Biochemist: What are the sequences, and how does the starting design sit?
The target, a VRR-NUC domain protein from Siphoviridae sp. ctXZQ9: MESKNTTCENSIEKRLVTEVERVGGWCLKLPAIHNAGLPDRLCLFPGGEVVFVELKAFGKKPRKIQTLMHQKLKAMGFRVEVIDTTMGCKMLALEYDRK
The starting nanobody, numbered sequentially rather than by an antibody scheme: EVQLVESGGGLVRAGGSLRLSCAASLRSSDLIIRRAGWFRQDPGKEREFVAAIRWDGGITSYPDSVKGRFTISKDNARNAVYLQMNNLKPEDTAVYYCAVNVERLDTGVSEYYWGQGTQVTVSS

Computed backbone of the complex, before any changes:
């Protein structure tokens, strides 16, 4: 039986793409092969801002390998968000909405 | 784990000023504020971004509609964020929500928490 959490993650990812594009951004899928723990999406916003986004079903936590990669990216100065709700997707995009 | 209390809304005539306050209570030492902001919502519309501030460095951001009139600020000691609203216009009438992006240091999970909203009404 397919879990509700897996379906919710796909829905959250689709919402992220929609909201980022609505504010003029670009939500790029990052490749999974050879990049263990890399976040799911790289969001590029007008003004030169970059946010790595890891998407999870509601209430789920990143795996250990993902957490280590997130810490590495944060140490390099990049913003990393773990988002498990559609509202979180909307709020991230609204931070960069210049209208 | 995170509670936000907004205050400072009310009725004011056009051209007037209001200062909104938002106090965040973090119930765990492994929670850290990364960013805060103010959003507003007219009935029947989606929330609109008003102001944001990064907790480290204090960098602020505003849409053109409020730039020069609104100022966001923070008080790190009190975990508080403020919105000074000057030269208010009838179109600024809305429910204003404080939002705080909080990271859990043990998991790396970040999410937004919202206040209950405070009504701002600007009469012509």
């Amino acid at each position: 039986m397919e879990s509700k959490n897996t379906t919710c993650e796909n829905s959250i990812e689709k919402r992220l793409v929609t909201e980022v594009e609505r504010v003029g951004g670009w939500c790029l899928k990052l490749p999974a092969i050879h990049n263990a723990g890399l976040p799911d999406r790289l969001c590029l916003f007008p003004g030169g801002e970059v946010v790595f986004v890891e998407l999870k079903a509601f209430g789920k936590k990143p795996r250990k390998i993902q957490t280590l990669m997130h810490q590495k990216l944060k140490a390099m100065g990049f913003r990393v968000e773990v988002i498990d709700t559609t509202m979180g997707c909307k709020m991230l995009a609204l931070e960069y909405d210049r209208k | 784990e995170v509670q936000l209390v907004e205050s400072g809304g009310g009725l004011v005539r056009a051209g007037g000023s209001l200062r909104l306050s938002c106090a965040a209570s973090l119930r765990s030492s492994d929670l850290i504020i990364r960013r805060a902001g103010w959003f507003r919502q007219d009935p029947g519309k989606e929330r609109e971004f008003v102001a944001a501030i990064r907790w480290d460095g204090g960098i602020t951001s505003y849409p053109d509609s409020v730039k020069g009139r609104f100022t966001i600020s923070k008080d790190n000691a009190r975990n508080a964020v403020y919105l000074q609203m000057n030269n208010l216009k009838p179109e600024d009438t809305a429910v204003y929500y404080c939002a705080v992006n909080v990271e859990r240091l043990d998991t790396g999970v970040s999410e937004y928490y919202w206040g209950q909203g405070t009504q701002v009404t600007v009469s012509s």

Structural biologist: Every structure and binding outcome here is predicted, and none is measured. The binder's framework residues F39, F49 and W114 cover a helical target patch at M91 and L94. From CDR3, Y112 lies against M91 and hydrogen-bonds to target E95. Salt bridges join binder R35 to E81 and E95, E46 to K90, R54 to E49, and E103 to K74.

Biochemist: Does R54K+E103L+G108D+S110N strengthen, weaken or preserve binding?

Structural biologist: Weakens, by this estimate, and the mutant has no reliable placement. Leucine cannot keep E103's salt bridge to target K74, which may matter, but the edits are not tested separately.

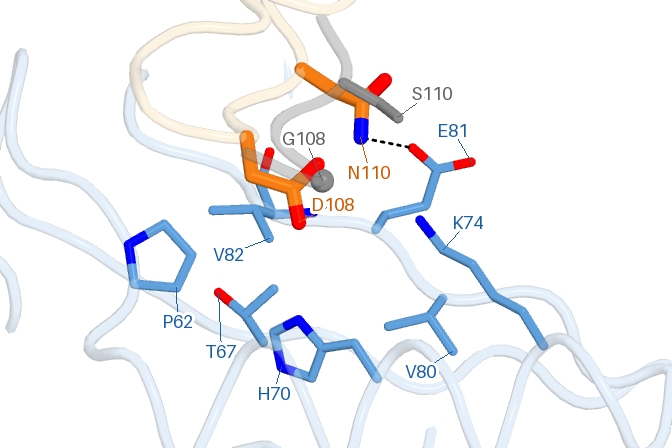
S110N and G108D near target K74, V80, E81 and V82, with old side chains gray, new ones orange and target residues blue. Here and below, any dashes link polar atoms that lie close in one sampled model; the description keeps to bonds found in a majority of the models.

Biochemist: Does R35F+R54I+S61A+T107D lose or gain affinity?

Structural biologist: It loses predicted affinity, and its pose is uncertain. Hydrophobic side chains replace the arginines that paired with target E49, E81 and E95, plausibly leaving those acids without partners.

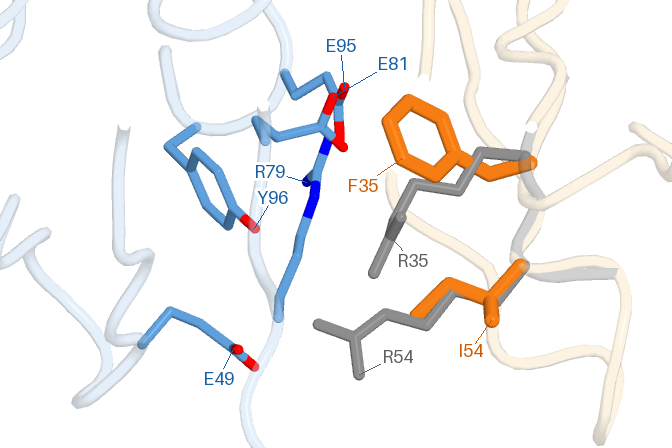
R35F and R54I near target E49, E81 and E95, with the mutant laid onto the earlier pose.

Biochemist: How does R54L+V109L+E111M+Y112F change binding?

Structural biologist: It erodes predicted binding, with no dependable pose. Methionine removes the charge clash between binder E111 and target D84, but the hydroxyl Y112 offers to E95 disappears, as does the charge R54 offers to E49.

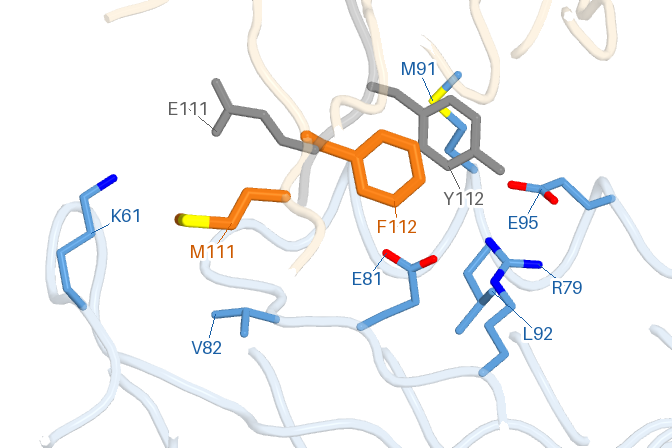
Y112F and E111M near target V82, M91 and E95.

Biochemist: What is your estimate for R35V+R54D+G57S+E103Y?

Structural biologist: Weaker binding, and the model cannot settle on a placement. Binder positions 35, 54 and 103 all give up their salt-bridging groups, and D54 might repel target E49. The starting sequence remains the working design.

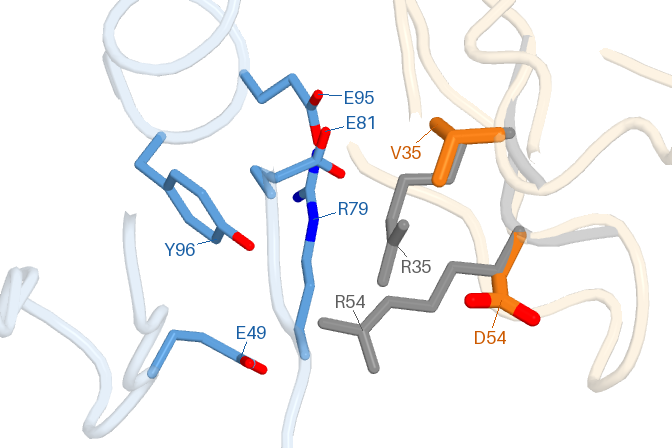
R35V and R54D near target E49, E81 and E95, with the mutant laid onto the earlier pose.

Biochemist: Is affinity lost or gained with A52R+S110T?

Structural biologist: It gains a great deal in the prediction, and this becomes the working design. The pose shifts. Where alanine made no lasting contact, R52 in CDR2 bonds to target E95 through both a salt bridge and the backbone, and leans on Y96, despite nearby R79. S110 only grazed a target strand, whereas T110 hydrogen-bonds to E81 and pairs backbones with V82, perhaps because threonine favors extended conformations. Binder R35 gives up its salt bridges. Either edit, or both, could account for the gain.

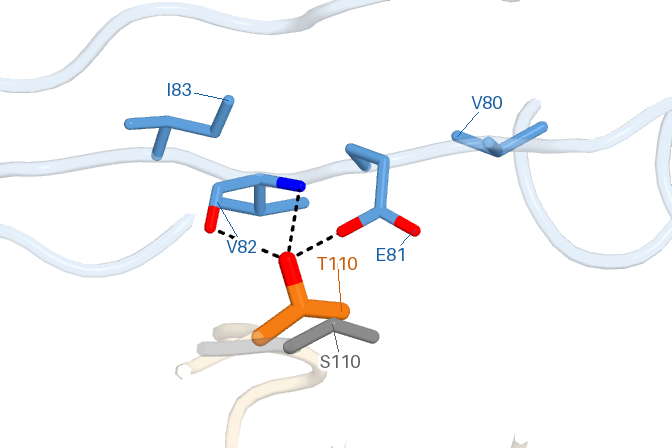
S110T beside target V80, E81, V82 and I83.

Biochemist: What does R52H+Y112F do to binding?

Structural biologist: It sharply erodes predicted binding, leaving the pose unresolved. Histidine is shorter than arginine and mostly neutral, while phenylalanine lacks the hydroxyl that now bonds to target R79 and E95. Both edits plausibly loosen the hold on E95.

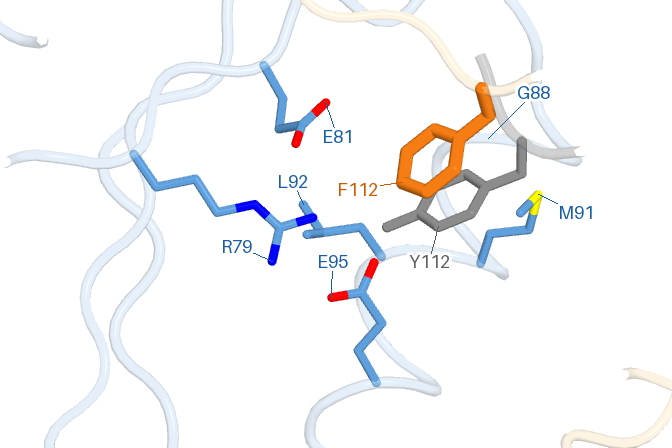
Y112F near target R79, M91, L92 and E95.

Biochemist: Would G108K+Y112S strengthen, weaken or preserve binding?

Structural biologist: Weakens greatly, by this estimate, with no trustworthy pose. G108 only brushed target V82, but Y112's ring covered M91, L92 and E95. Serine is probably too short to replace it, though the lysine may also cost something.

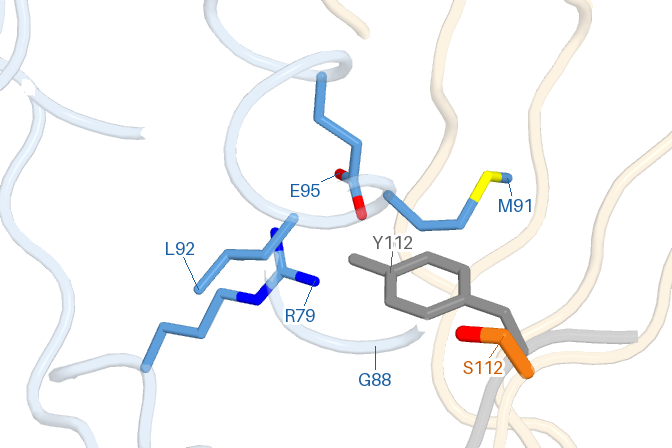
Y112S near target M91, L92 and E95, with the mutant laid onto the earlier pose.

Biochemist: Does R35D+E103N lose or gain against the working design?

Structural biologist: It loses much of its predicted affinity, and its placement is unclear. Aspartate might seem a better neighbor for target R79 than arginine, but it also brings negative charge near E81. Meanwhile, neutral N103 cannot form a salt bridge with target K74.

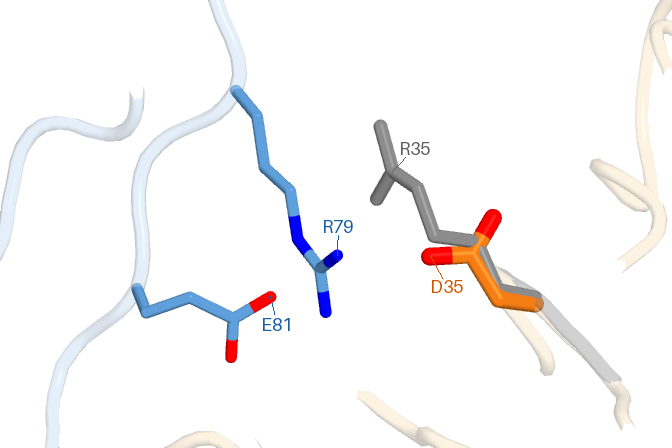
R35D near target R79 and E81, with the mutant laid onto the earlier pose.

Biochemist: How is binding affected by R35Y+E103A+G108P+T110A?

Structural biologist: Predicted binding erodes severely. Y35 still rests on target R79, but A103 loses K74, and A110 keeps only the backbone pairing with V82. Binder Y112 also loses its hydrogen bond to R79. A new salt bridge from binder R34 to E81 apparently does not compensate.

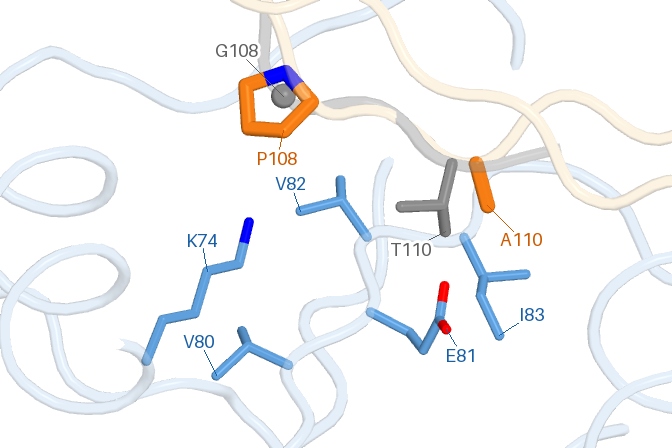
T110A and G108P near target K74, E81 and V82.

Biochemist: What do you expect from R52Y+T107D?

Structural biologist: Much weaker binding, by this estimate, in a shifted pose. Y52 touches target M91 and hydrogen-bonds to E95, but lacks arginine's salt bridge and its contact with Y96. D107 gives up threonine's contact with target K61.

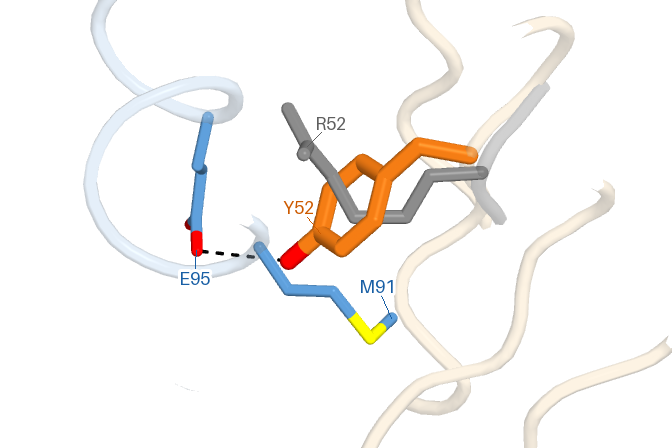
R52Y near target M91 and E95, with the old binder laid onto the new pose.

Biochemist: Does affinity rise or fall with R52S+T107N+T110S+E111L?

Structural biologist: It falls in the prediction. S52 no longer holds the target, and S110 keeps a hydrogen bond to E81 but loses the backbone pairing with V82. New contacts, from N107 to target T67 and Q71 and from L111 to V82, may soften the loss.

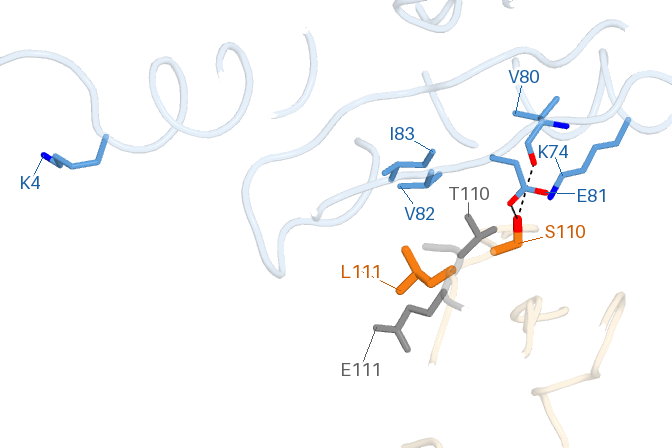
T110S and E111L near target V80, E81 and V82.

Biochemist: How does V109I+E111R alter binding?

Structural biologist: It boosts predicted binding, so both edits enter the working design. Valine only skimmed the target, while the larger isoleucine meets G59 and D84. E111 had no lasting contact, but R111 lies against target F58 and forms a salt bridge with D84. Reversing the charge seems to suit this acidic spot, though its share of the gain is not isolated.

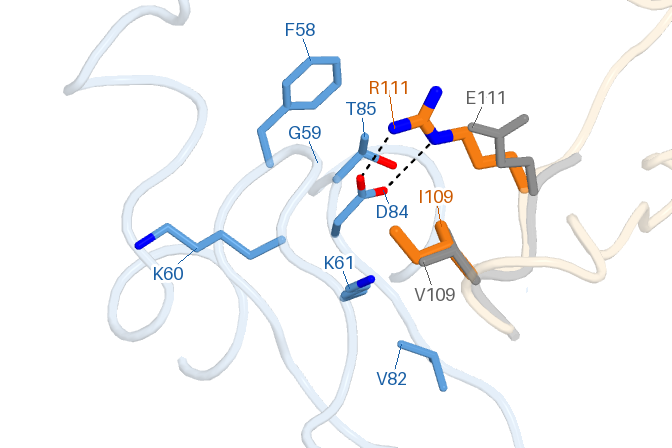
V109I and E111R near target F58, G59 and D84.

Biochemist: Is binding strengthened, weakened or preserved by R52I+T107N+G108A+R111Y?

Structural biologist: Greatly weakened, by this estimate. I52 touches target E95 without pairing with its charge, and Y111 loses F58 and the D84 salt bridge. A backbone hydrogen bond from A108 to target K74 seems a poor exchange.

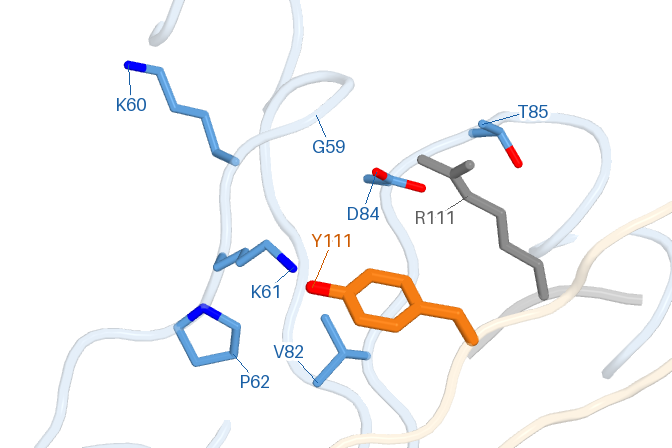
R111Y near target K60, K61, P62 and D84.

Biochemist: Does R52A+R104S+D106S+T110S lose or gain affinity?

Structural biologist: It loses heavily in the prediction. Positions 104 and 106 have no steady contact before or after, so the likelier cause is undoing the earlier pair of edits. A52 lets go of target E95 and Y96, and S110 holds the strand less fully, though it still bonds to E81 and V82.

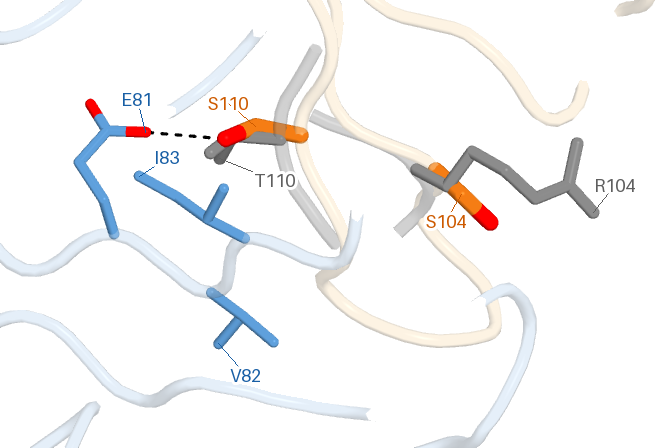
T110S and R104S, with target E81, V82 and I83.

Biochemist: What is the effect of E103S+R111Y?

Structural biologist: It erodes predicted binding badly, and the pose moves. S103 reaches target K74 with only a hydrogen bond, and Y111 trades F58 and D84 for V82. Binder T110 also loses its bond to E81. The salt bridges may help hold CDR3 in place.

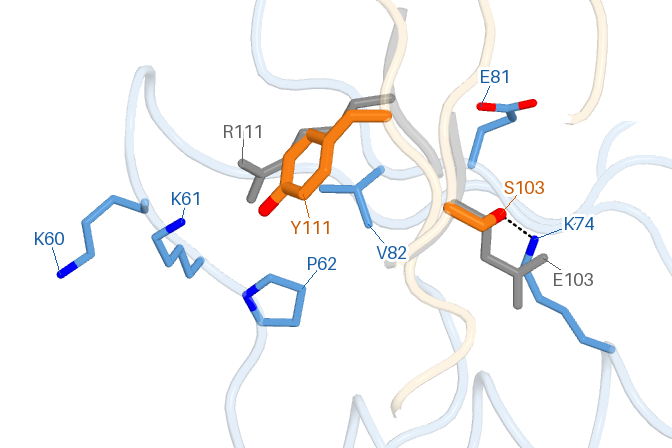
R111Y and E103S near target K74 and V82, with the old binder laid onto the new pose.

Biochemist: What is your estimate for G57D+R104D+L105S+G108M?

Structural biologist: It strengthens binding, by this estimate, and becomes the working design. Where glycine offered no side chain, M108 rests on target P62, a reasonable hydrophobic match, and binder F49 regains L94. The other edited positions make no steady contact before or after, so contacts cannot tell us what they contribute.

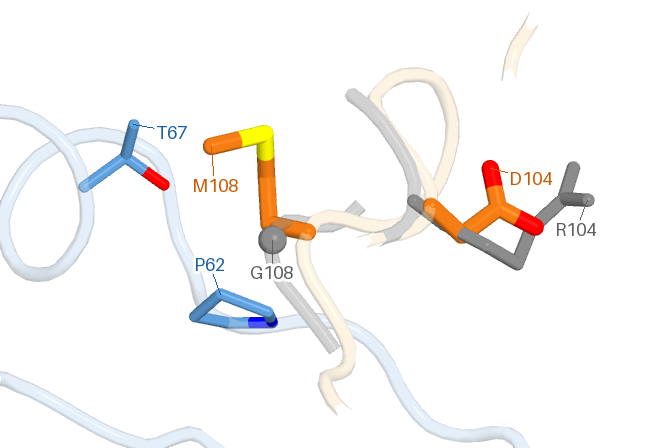
G108M and R104D, with target P62 and T67.

Biochemist: Is affinity lost or gained with R35H+D106S+I109V+Y112D?

Structural biologist: Much is lost in the prediction, along with any reliable pose. D112 replaces the ring covering target G88, M91 and L92 with an acid beside E95. That looks costly, though shortening binder R35 and I109 may contribute.

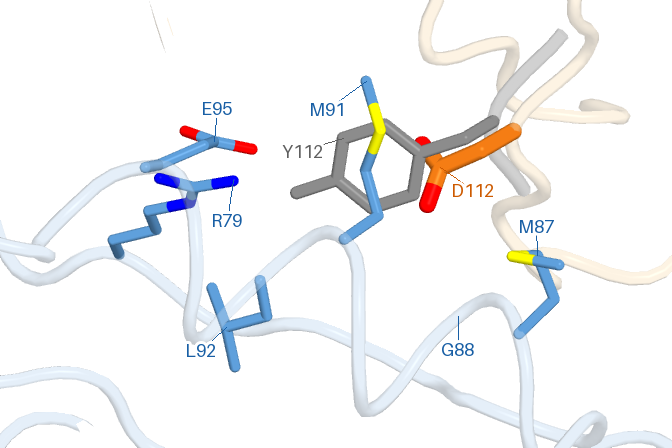
Y112D near target G88, M91, L92 and E95.

Biochemist: How does S28T+D106S change binding?

Structural biologist: It leaves predicted binding about as is, and the working design stays. Position 28 in CDR1 makes no steady contact either way, and S106 only grazes target K61.

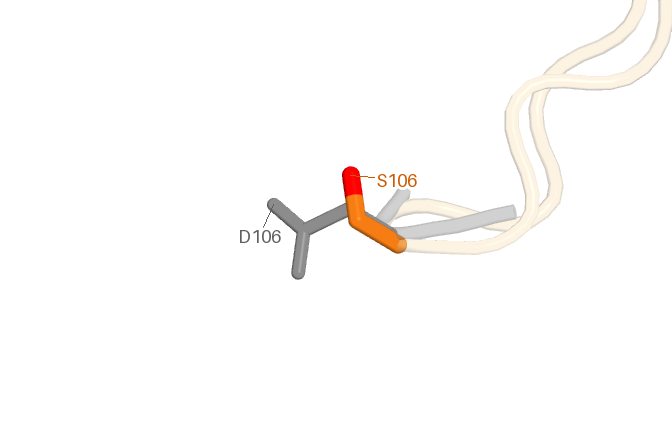
D106S, with no target residue close enough to be drawn.

Biochemist: Which design is best overall, and what does this target want?

Structural biologist: The best carries A52R+G57D+R104D+L105S+G108M+V109I+S110T+E111R. It is predicted to bind far better than the start, with a confidently modelled interface.
Its sequence: EVQLVESGGGLVRAGGSLRLSCAASLRSSDLIIRRAGWFRQDPGKEREFVARIRWDDGITSYPDSVKGRFTISKDNARNAVYLQMNNLKPEDTAVYYCAVNVEDSDTMITRYYWGQGTQVTVSS

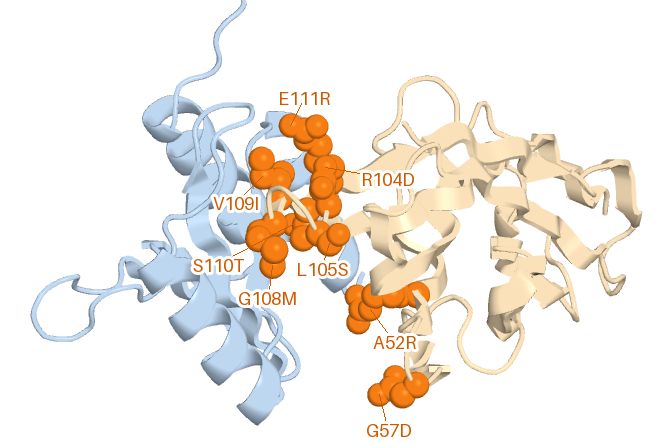
The whole final complex, with the target pale blue, the binder pale orange and side chains that differ from the start as orange spheres.

The predictions favor a hydrophobic core, with binder F39, F49, Y112 and W114 covering the target helix around M91 and L94, and Y112's hydroxyl reaching R79 and E95. Around it they favor matched charges: binder R52 to E95, R111 to D84, E103 to K74 and E46 to K90. Threonine at 110 suits the target strand at E81 and V82, while hydrophobic M108 and I109 meet the loop at P62 and G59.

They argue against trading those charges for neutral groups, stripping Y112 of its ring or hydroxyl, or replacing R35 just because it sits near target R79. Since every mutant combines edits, these preferences are inferred from patterns rather than shown for single residues.